Mutating a minibinder against a Thermoprotei OB domain

An aspartate sits on a strand of the target, a transport-associated OB type 1 domain-containing protein from Thermoprotei, beside a patch of largely nonpolar residues. A 90-residue minibinder hydrogen-bonds to it through the backbone of a loop. All structures and binding verdicts here are computed, and none has been tested by experiment.

Target sequence: MPVRENIIDARFSGREVEFKVMGVNEPIRGLIDEVSRYEIGLRVKDKAYVIYRHAILTAKVEPTELHGFSAEQLNDTVINSEFIGSEIEIHLIDGSVVSGTLIKISKYEIGVKSGDEGLVIPKSSISYVVIVKTQ

Starting binder: EKLELLEFKVSKSDYAKIKPGKRIEVIATATVKNENGKIREIKDVPTSLFLSAGFFGPPKLYIFFYDPEVGEDVAFALDEKSRKKYLKIQ

Predicted starting complex, target first:
């Protein structure tokens, strides 16, 4: 039997799901708008949230949703080069928050201008991102 | 478990109900091809449709239904080009 990479796949697009996330006291509940291999795009009260899968402790779904599969290949990420220049709010796994402009994206890191500082943030340190304003 | 969507038929009235960011339930007919190349039609199957709101890119039409030969729910996603190719509105 082939091993599937993700249980939360394209079948969950348009489903409302509640996530417990590292470094976040309250669960994040939203409607899944985009699913990727490493990231999940949610709509939370008309705000764009991107949760990094490595930071998900639990995702609350209906038991019947545990069955099935998606025939579609997923993109690797939700946050891609189209978001360069966006104003973002980055919630780290330790619970701290960084706000700034997304300048650069690599496979494992993002580069952010926060005030007069340049920050290189490993994706593994991120719980979720709120996209505040797109360019 | 490789399953390819070759055609998806939906009525004009059901297609008109599709709105960005909203999941709807319809009765539709899908044609699929399995990993062995077998082509089959799944007639009048309860289907969920979701057109993404585009918060994170161009909208995709997600299609979900139960496939009795697979014994599981399956999902497909159609971007604009794929919709023109595979989606048939009656």
């Amino acid at each position: 039997m082939p091993v599937r990479e993700n249980i939360i796949d394209a079948r969950f697009s348009g489903r409302e799901v509640e996530f417990k996330v590292m470094g976040v006291n309250e669960p994040i509940r939203g409607l899944i708008d985009e699913v990727s291999r490493y990231e999940i795009g949610l709509r939370v009260k008309d705000k764009a949230y991107v949760i990094y899968r490595h930071a998900i402790l639990t995702a609350k779904v209906e038991p019947t949703e545990l069955h099935g599969f998606s025939a579609e290949q997923l993109n690797d990420t939700v946050i891609n080069s189209e978001f360069i220049g966006s104003e973002i709010e980055i919630h780290l796994i330790d619970g701290s928050v960084v706000s700034g402009t997304l300048i650069k994206i690599s496979k494992y890191e993002i580069g952010v201008k926060s005030g007069d500082e340049g920050l290189v943030i490993p994706k593994s340190s991120i719980s979720y991102v709120v996209i505040v304003k797109t360019q | 478990e490789k399953l390819e969507l070759l055609e998806f038929k939906v009525s004009k009235s059901d297609y008109a109900k599709i709105k960005p960011g909203k999941r709807i339930e319809v009765i539709a007919t899908a044609t699929v091809k399995n990993e062995n190349g077998k082509i089959r039609e799944i007639k009048d199957v309860p289907t969920s449709l979701f057109l993404s709101a585009g918060f994170f890119g161009p909208p995709k039409l997600y299609i979900f239904f139960y496939d009795p030969e697979v014994g599981e729910d399956v999902a497909f996603a159609l971007d604009e080009k794929s919709r023109k190719k595979y989606l048939k509105i009656q």

Each variant is built on, and compared with, the incumbent, the best design so far. Mutations are always in the binder.

Binder loop residue F55 lies against target R43, D46, K47 and A48. True or false: F55L would boost predicted affinity.

Prediction: True, affinity goes up, and F55L is kept. Leucine retains the backbone hydrogen bond to target D33 and packs against D33, R43 and A48, perhaps fitting more closely than the ring.

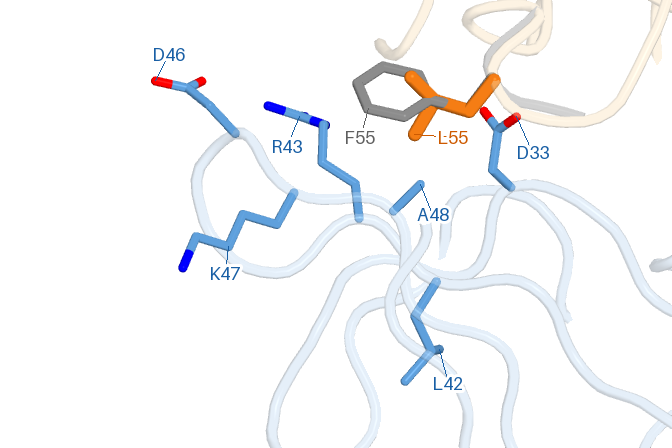
F55L, with the old side chain in gray, the new in orange, and target residues including D33, R43 and A48 in blue. The close-ups each come from a single predicted structure, whose polar contacts are dashed; the text counts only contacts that most of the models share.

Next along the loop, F56 nestles among target residues including G41, L42, A48, Y49, V50, V78, F83 and I131. Does F56I make a better binder?

Prediction: No, a worse one, so F56 stays. Isoleucine reaches only G41, V78 and F83, and probably underfills this pocket.

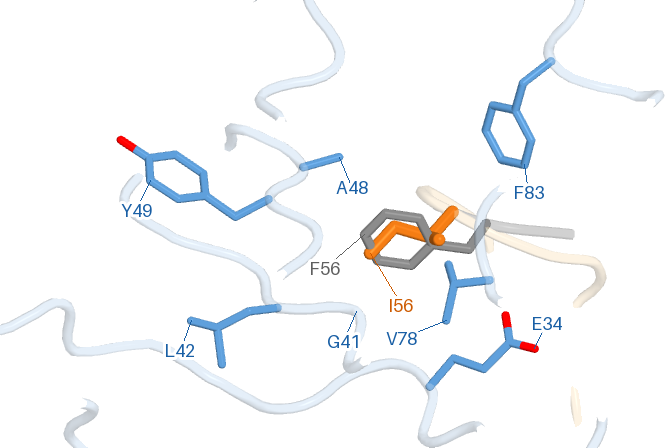
F56I among target G41, A48, V78 and F83.

The binder's E1 only grazes target P2, R4 and F69 in the incumbent. With E1W, would the complex be more or less stable?

Prediction: About equally stable, and E1 stays. Tryptophan rests on F69, but a contact from a presumably mobile chain end may be worth little.

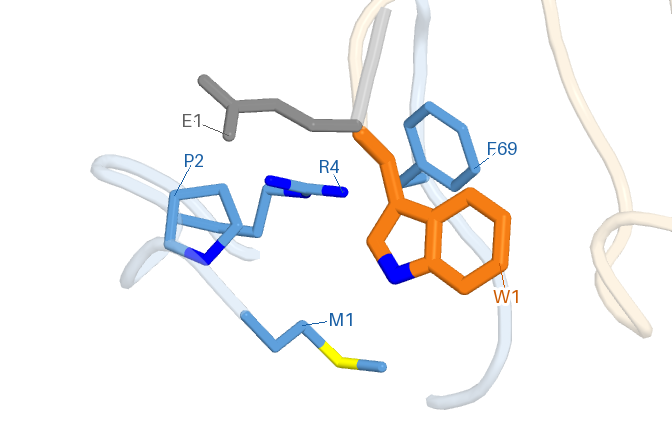
E1W near target P2, R4 and F69.

F50, on a binder strand, covers target S13, G14, L31 and D33. True or false: F50A would strengthen predicted binding.

Prediction: False; binding weakens, and the mutation is dropped. Alanine just brushes S13 and G14, likely leaving a gap where the ring lay.

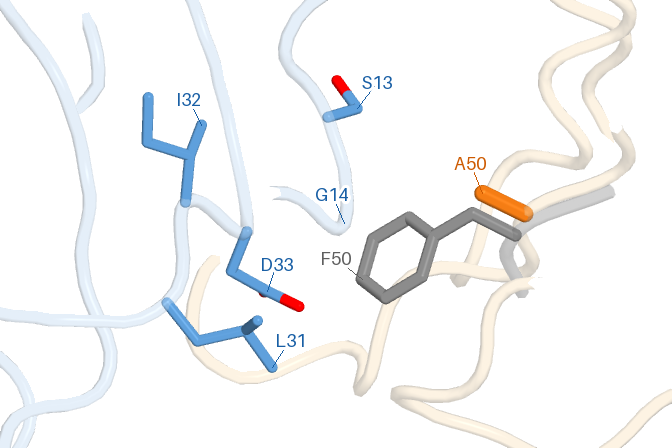
F50A beside target S13, G14, L31 and D33.

Does F50L, which offers that same target surface a larger side chain than alanine, improve on the incumbent?

Prediction: No, it is worse, and F50 remains. Leucine packs against target S13 and G14 but misses L31 and D33, suggesting that this surface suits a broad, flat ring.

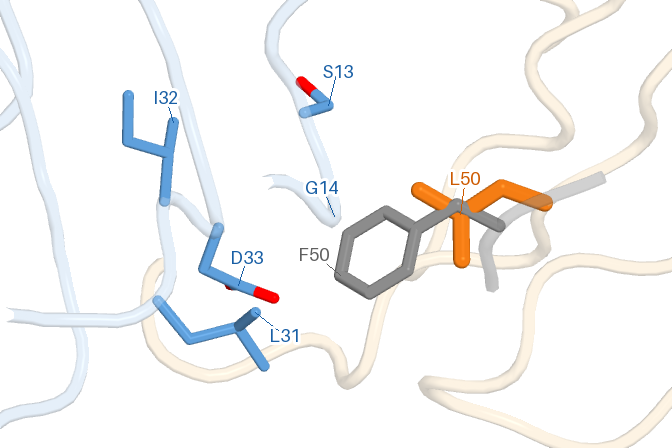
F50L beside target S13, G14, L31 and D33.

Binder strand residue A75 touches target R11 and S70 and forms backbone hydrogen bonds with F69 and A71. Binder L3, G54 and G57 skim target A71, D33 and E82, respectively. Would L3A, G54L, G57S and A75M together make the complex more or less stable?

Prediction: Far less stable, and none is kept. The binder cannot be placed reliably, so new contacts are unknown. Crowding at position 54 or 75 is plausible, but no single mutation can be blamed.

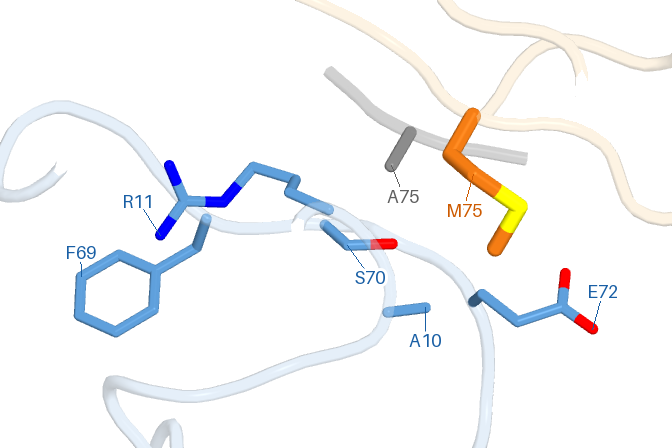
A75M with target R11, F69 and S70.

Binder S52 grazes target D33, binder K60 forms a salt bridge with target E34, and binder F76 touches target A71, while F56 fills its pocket. True or false: S52N, F56W, K60N and F76R would raise predicted affinity.

Prediction: False; affinity falls, and the incumbent stands. N52 hydrogen-bonds to target D33 and R76 pairs with target E72, but the E34 bridge disappears and W56 touches only target F83. Tryptophan may be too large for the pocket, though its effect is not isolated.

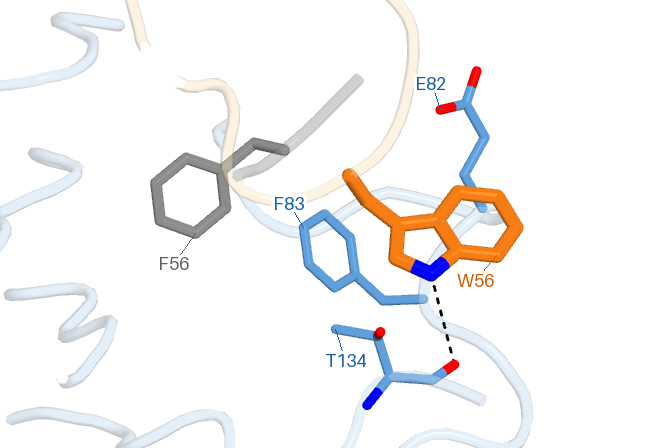
F56W near target E82, F83 and T134, with the old binder laid onto the new pose.

Binder R23 hydrogen-bonds to the target backbone at R11 and S13, binder F50 and Y62 both touch S13, and the backbone of binder A53 bonds to target D33. Do R23K, F50I, A53I and Y62Q make a better binder?

Prediction: No, a worse one, and all are discarded. I53 adds packing against target D33 and R43, but K23 loses the S13 bond, I50 covers less surface, and Q62 trades packing for a hydrogen bond. The losses around S13 may outweigh any gain.

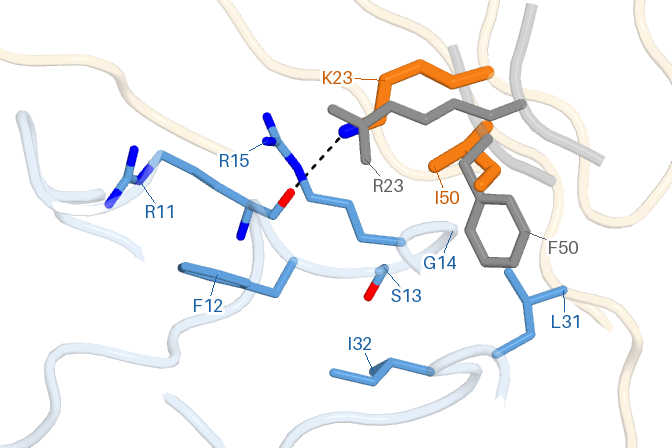
R23K and F50I near target R11, S13, G14 and R15.

Binder E1 still lies loosely by target P2, R4 and F69. If E1R reversed its charge, would the complex be more or less stable?

Prediction: About equally stable, so nothing changes. Arginine leans on F69 as tryptophan does, again without evident benefit.

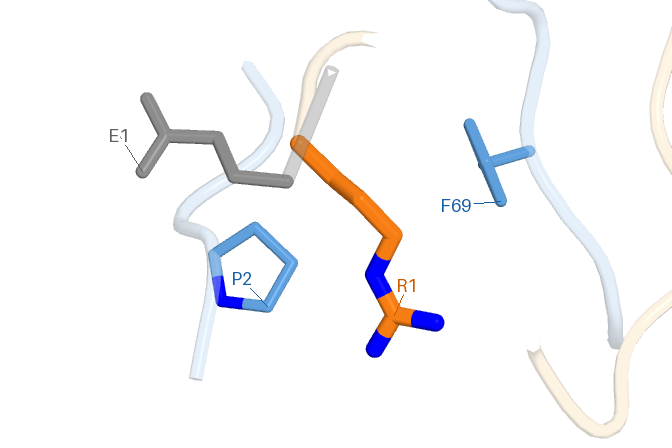
E1R near target P2 and F69.

Binder loop residue A53 meets target D33 through its backbone alone. True or false: A53L would boost predicted affinity.

Prediction: True, affinity rises, and A53L joins F55L in the incumbent. Leucine preserves the hydrogen bond and packs against target D33 and R43. Charged side chains have nonpolar stems, which probably give it a useful surface.

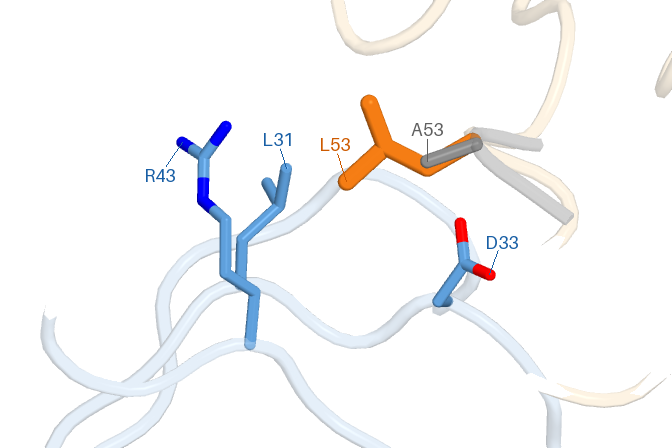
A53L beside target L31, D33 and R43.

Binder A16, in a helix, and G57 and P68, in loops, make no lasting target contact, while strand residue D73 pairs its backbone with target F69. Do A16E, G57H, P68E and D73T improve the binder?

Prediction: Yes, and all four are carried forward. H57 hydrogen-bonds to target E34, N80 and the V78 backbone, and packs against E34, V78 and F83. T73 exchanges the backbone pairing for contact with target R11, and neither glutamate engages the target. Histidine's polar ring seems suited to the pocket's mixed rim, but the gain belongs to the set.

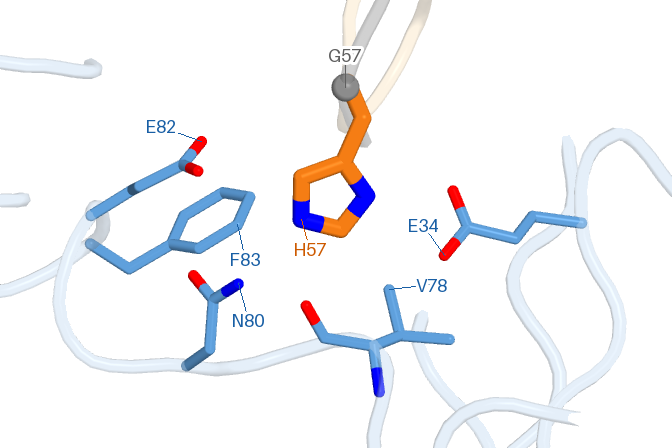
G57H among target E34, V78, N80 and F83.

Binder T73 now rests on target R11. Would T73I leave the complex more or less stable?

Prediction: About equally stable, and T73 stays. Isoleucine makes the same contact, suggesting that either branched side chain serves.

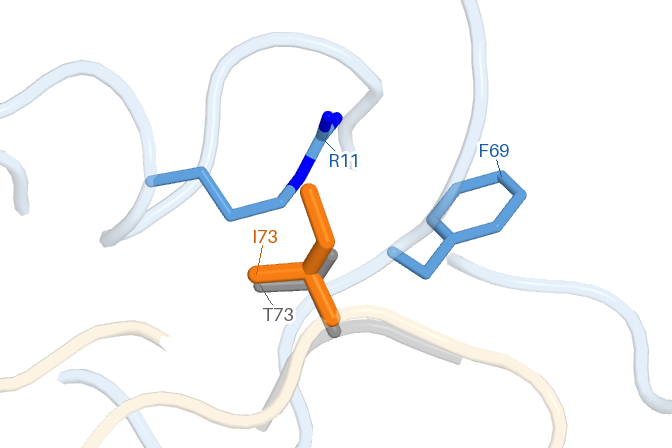
T73I near target R11 and F69.

Binder L53 lies on target D33 and R43, binder F56 and H57 occupy the pocket and its rim, and binder E72 forms a salt bridge with target R4. True or false: L53Q, F56L, H57W and E72K would tighten predicted binding.

Prediction: False; binding is far weaker, and the incumbent holds. The binder shifts, L56 reaches only target A48, F83 and I131, and the R4 bridge is gone. New hydrogen bonds from Q53 to target R43 and W57 to target D33 apparently cannot compensate.

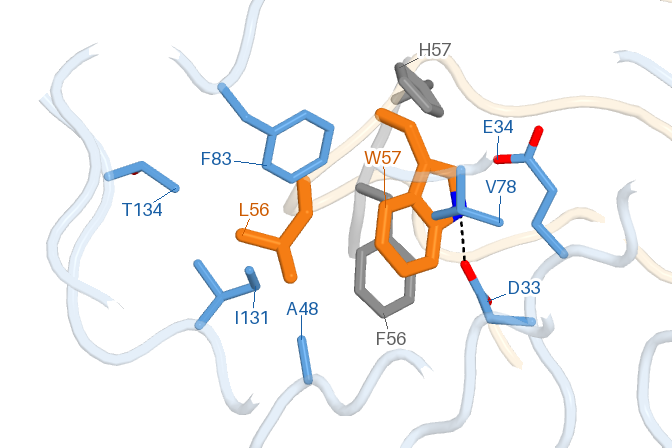
F56L and H57W among target D33, E34, V78 and F83.

Binder E1 now just brushes target A71. Does removing its side chain with E1G make a better binder?

Prediction: No, it is about the same, and E1 is retained. Glycine makes no steady contact, consistent with a terminus that contributes little.

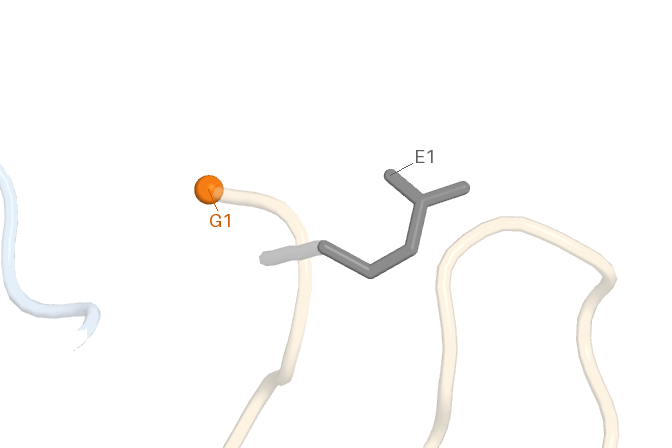
E1G, with the old binder laid onto the new pose and no target residue close enough to draw.

Binder K2 grazes target Q73, and binder F64 touches target A10 and R11. Binder F50 and L53 together cover target S13, G14, D33 and R43. With K2T, F50N, L53E and F64T, would the complex be more or less stable?

Prediction: Less stable, so the variant is set aside. N50 hydrogen-bonds to S13, E53 gains a salt bridge with R43 but sits near the like charge of D33, and T2 and T64 lose contact. The polar gains probably fail to repay the lost aromatic packing.

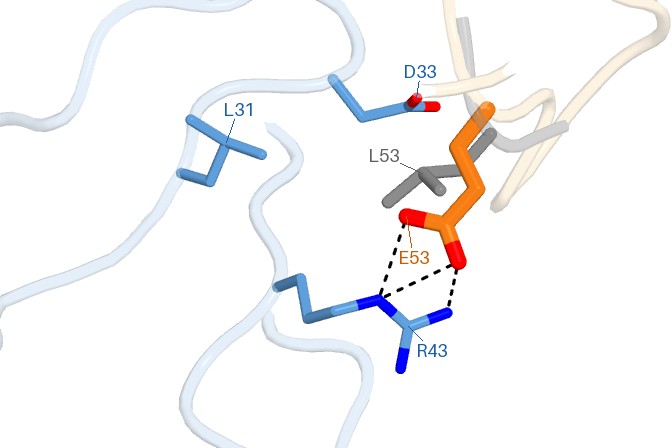
L53E beside target L31, D33 and R43.

Binder F56 spans the target pocket from G41 and L42 to F83 and I131. True or false: F56H would increase predicted affinity.

Prediction: False; affinity drops sharply, and F56 stays. Histidine hydrogen-bonds to the backbone of target Y49 but loses contacts including V50, F83 and I131. Burying a smaller, polar ring in this greasy pocket is likely costly.

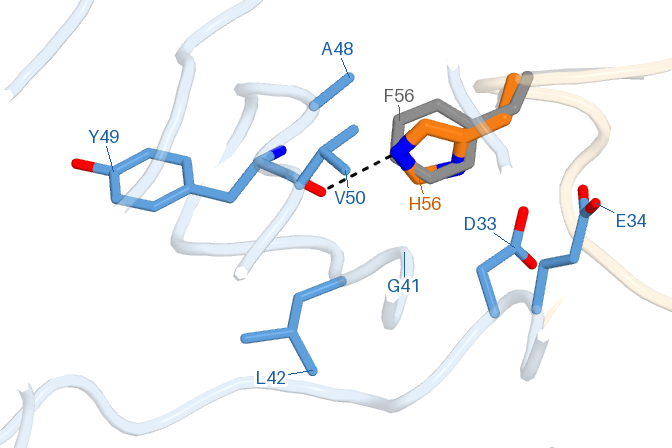
F56H among target G41, L42, A48 and Y49.

The best design carries A16E, A53L, F55L, G57H, P68E and D73T. It is predicted to bind far better than the start, with a confidently modelled interface.

Final binder: EKLELLEFKVSKSDYEKIKPGKRIEVIATATVKNENGKIREIKDVPTSLFLSLGLFHPPKLYIFFYDEEVGETVAFALDEKSRKKYLKIQ

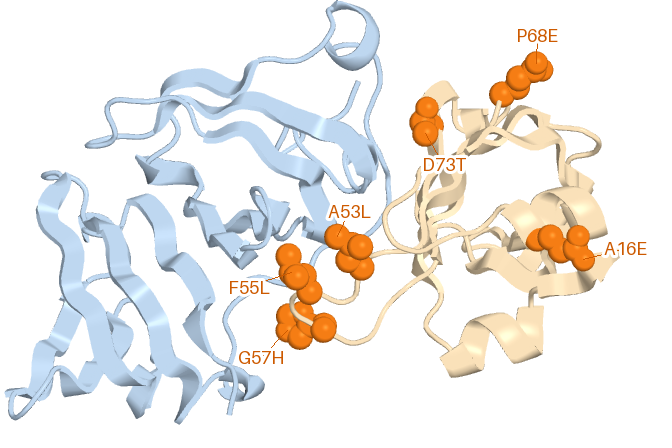
The final complex, with the target pale blue, the binder pale orange, and side chains that differ from the start as orange spheres.

The predictions favor an interface carried by binder residues 53 to 57, whose backbone hydrogen-bonds to target D33. Phenylalanine at 56 fills the nonpolar pocket, and leucines at 53 and 55 pack against target D33 and R43. Histidine at 57 appears to suit the rim, though its support comes from a combined variant. Outside the loop, the predictions favor phenylalanine at 50 over target S13 and G14. Binder R23, Y62 and F64 contact the target stretch from A10 to R15, but their individual worth is untested.

The models argue against smaller or polar replacements for F56 and against shrinking F50. Tryptophan at 56 and bulk at 54 or 75 deserve caution, having appeared only in losing combinations, while changes at the binder's first residue bring no predicted gain.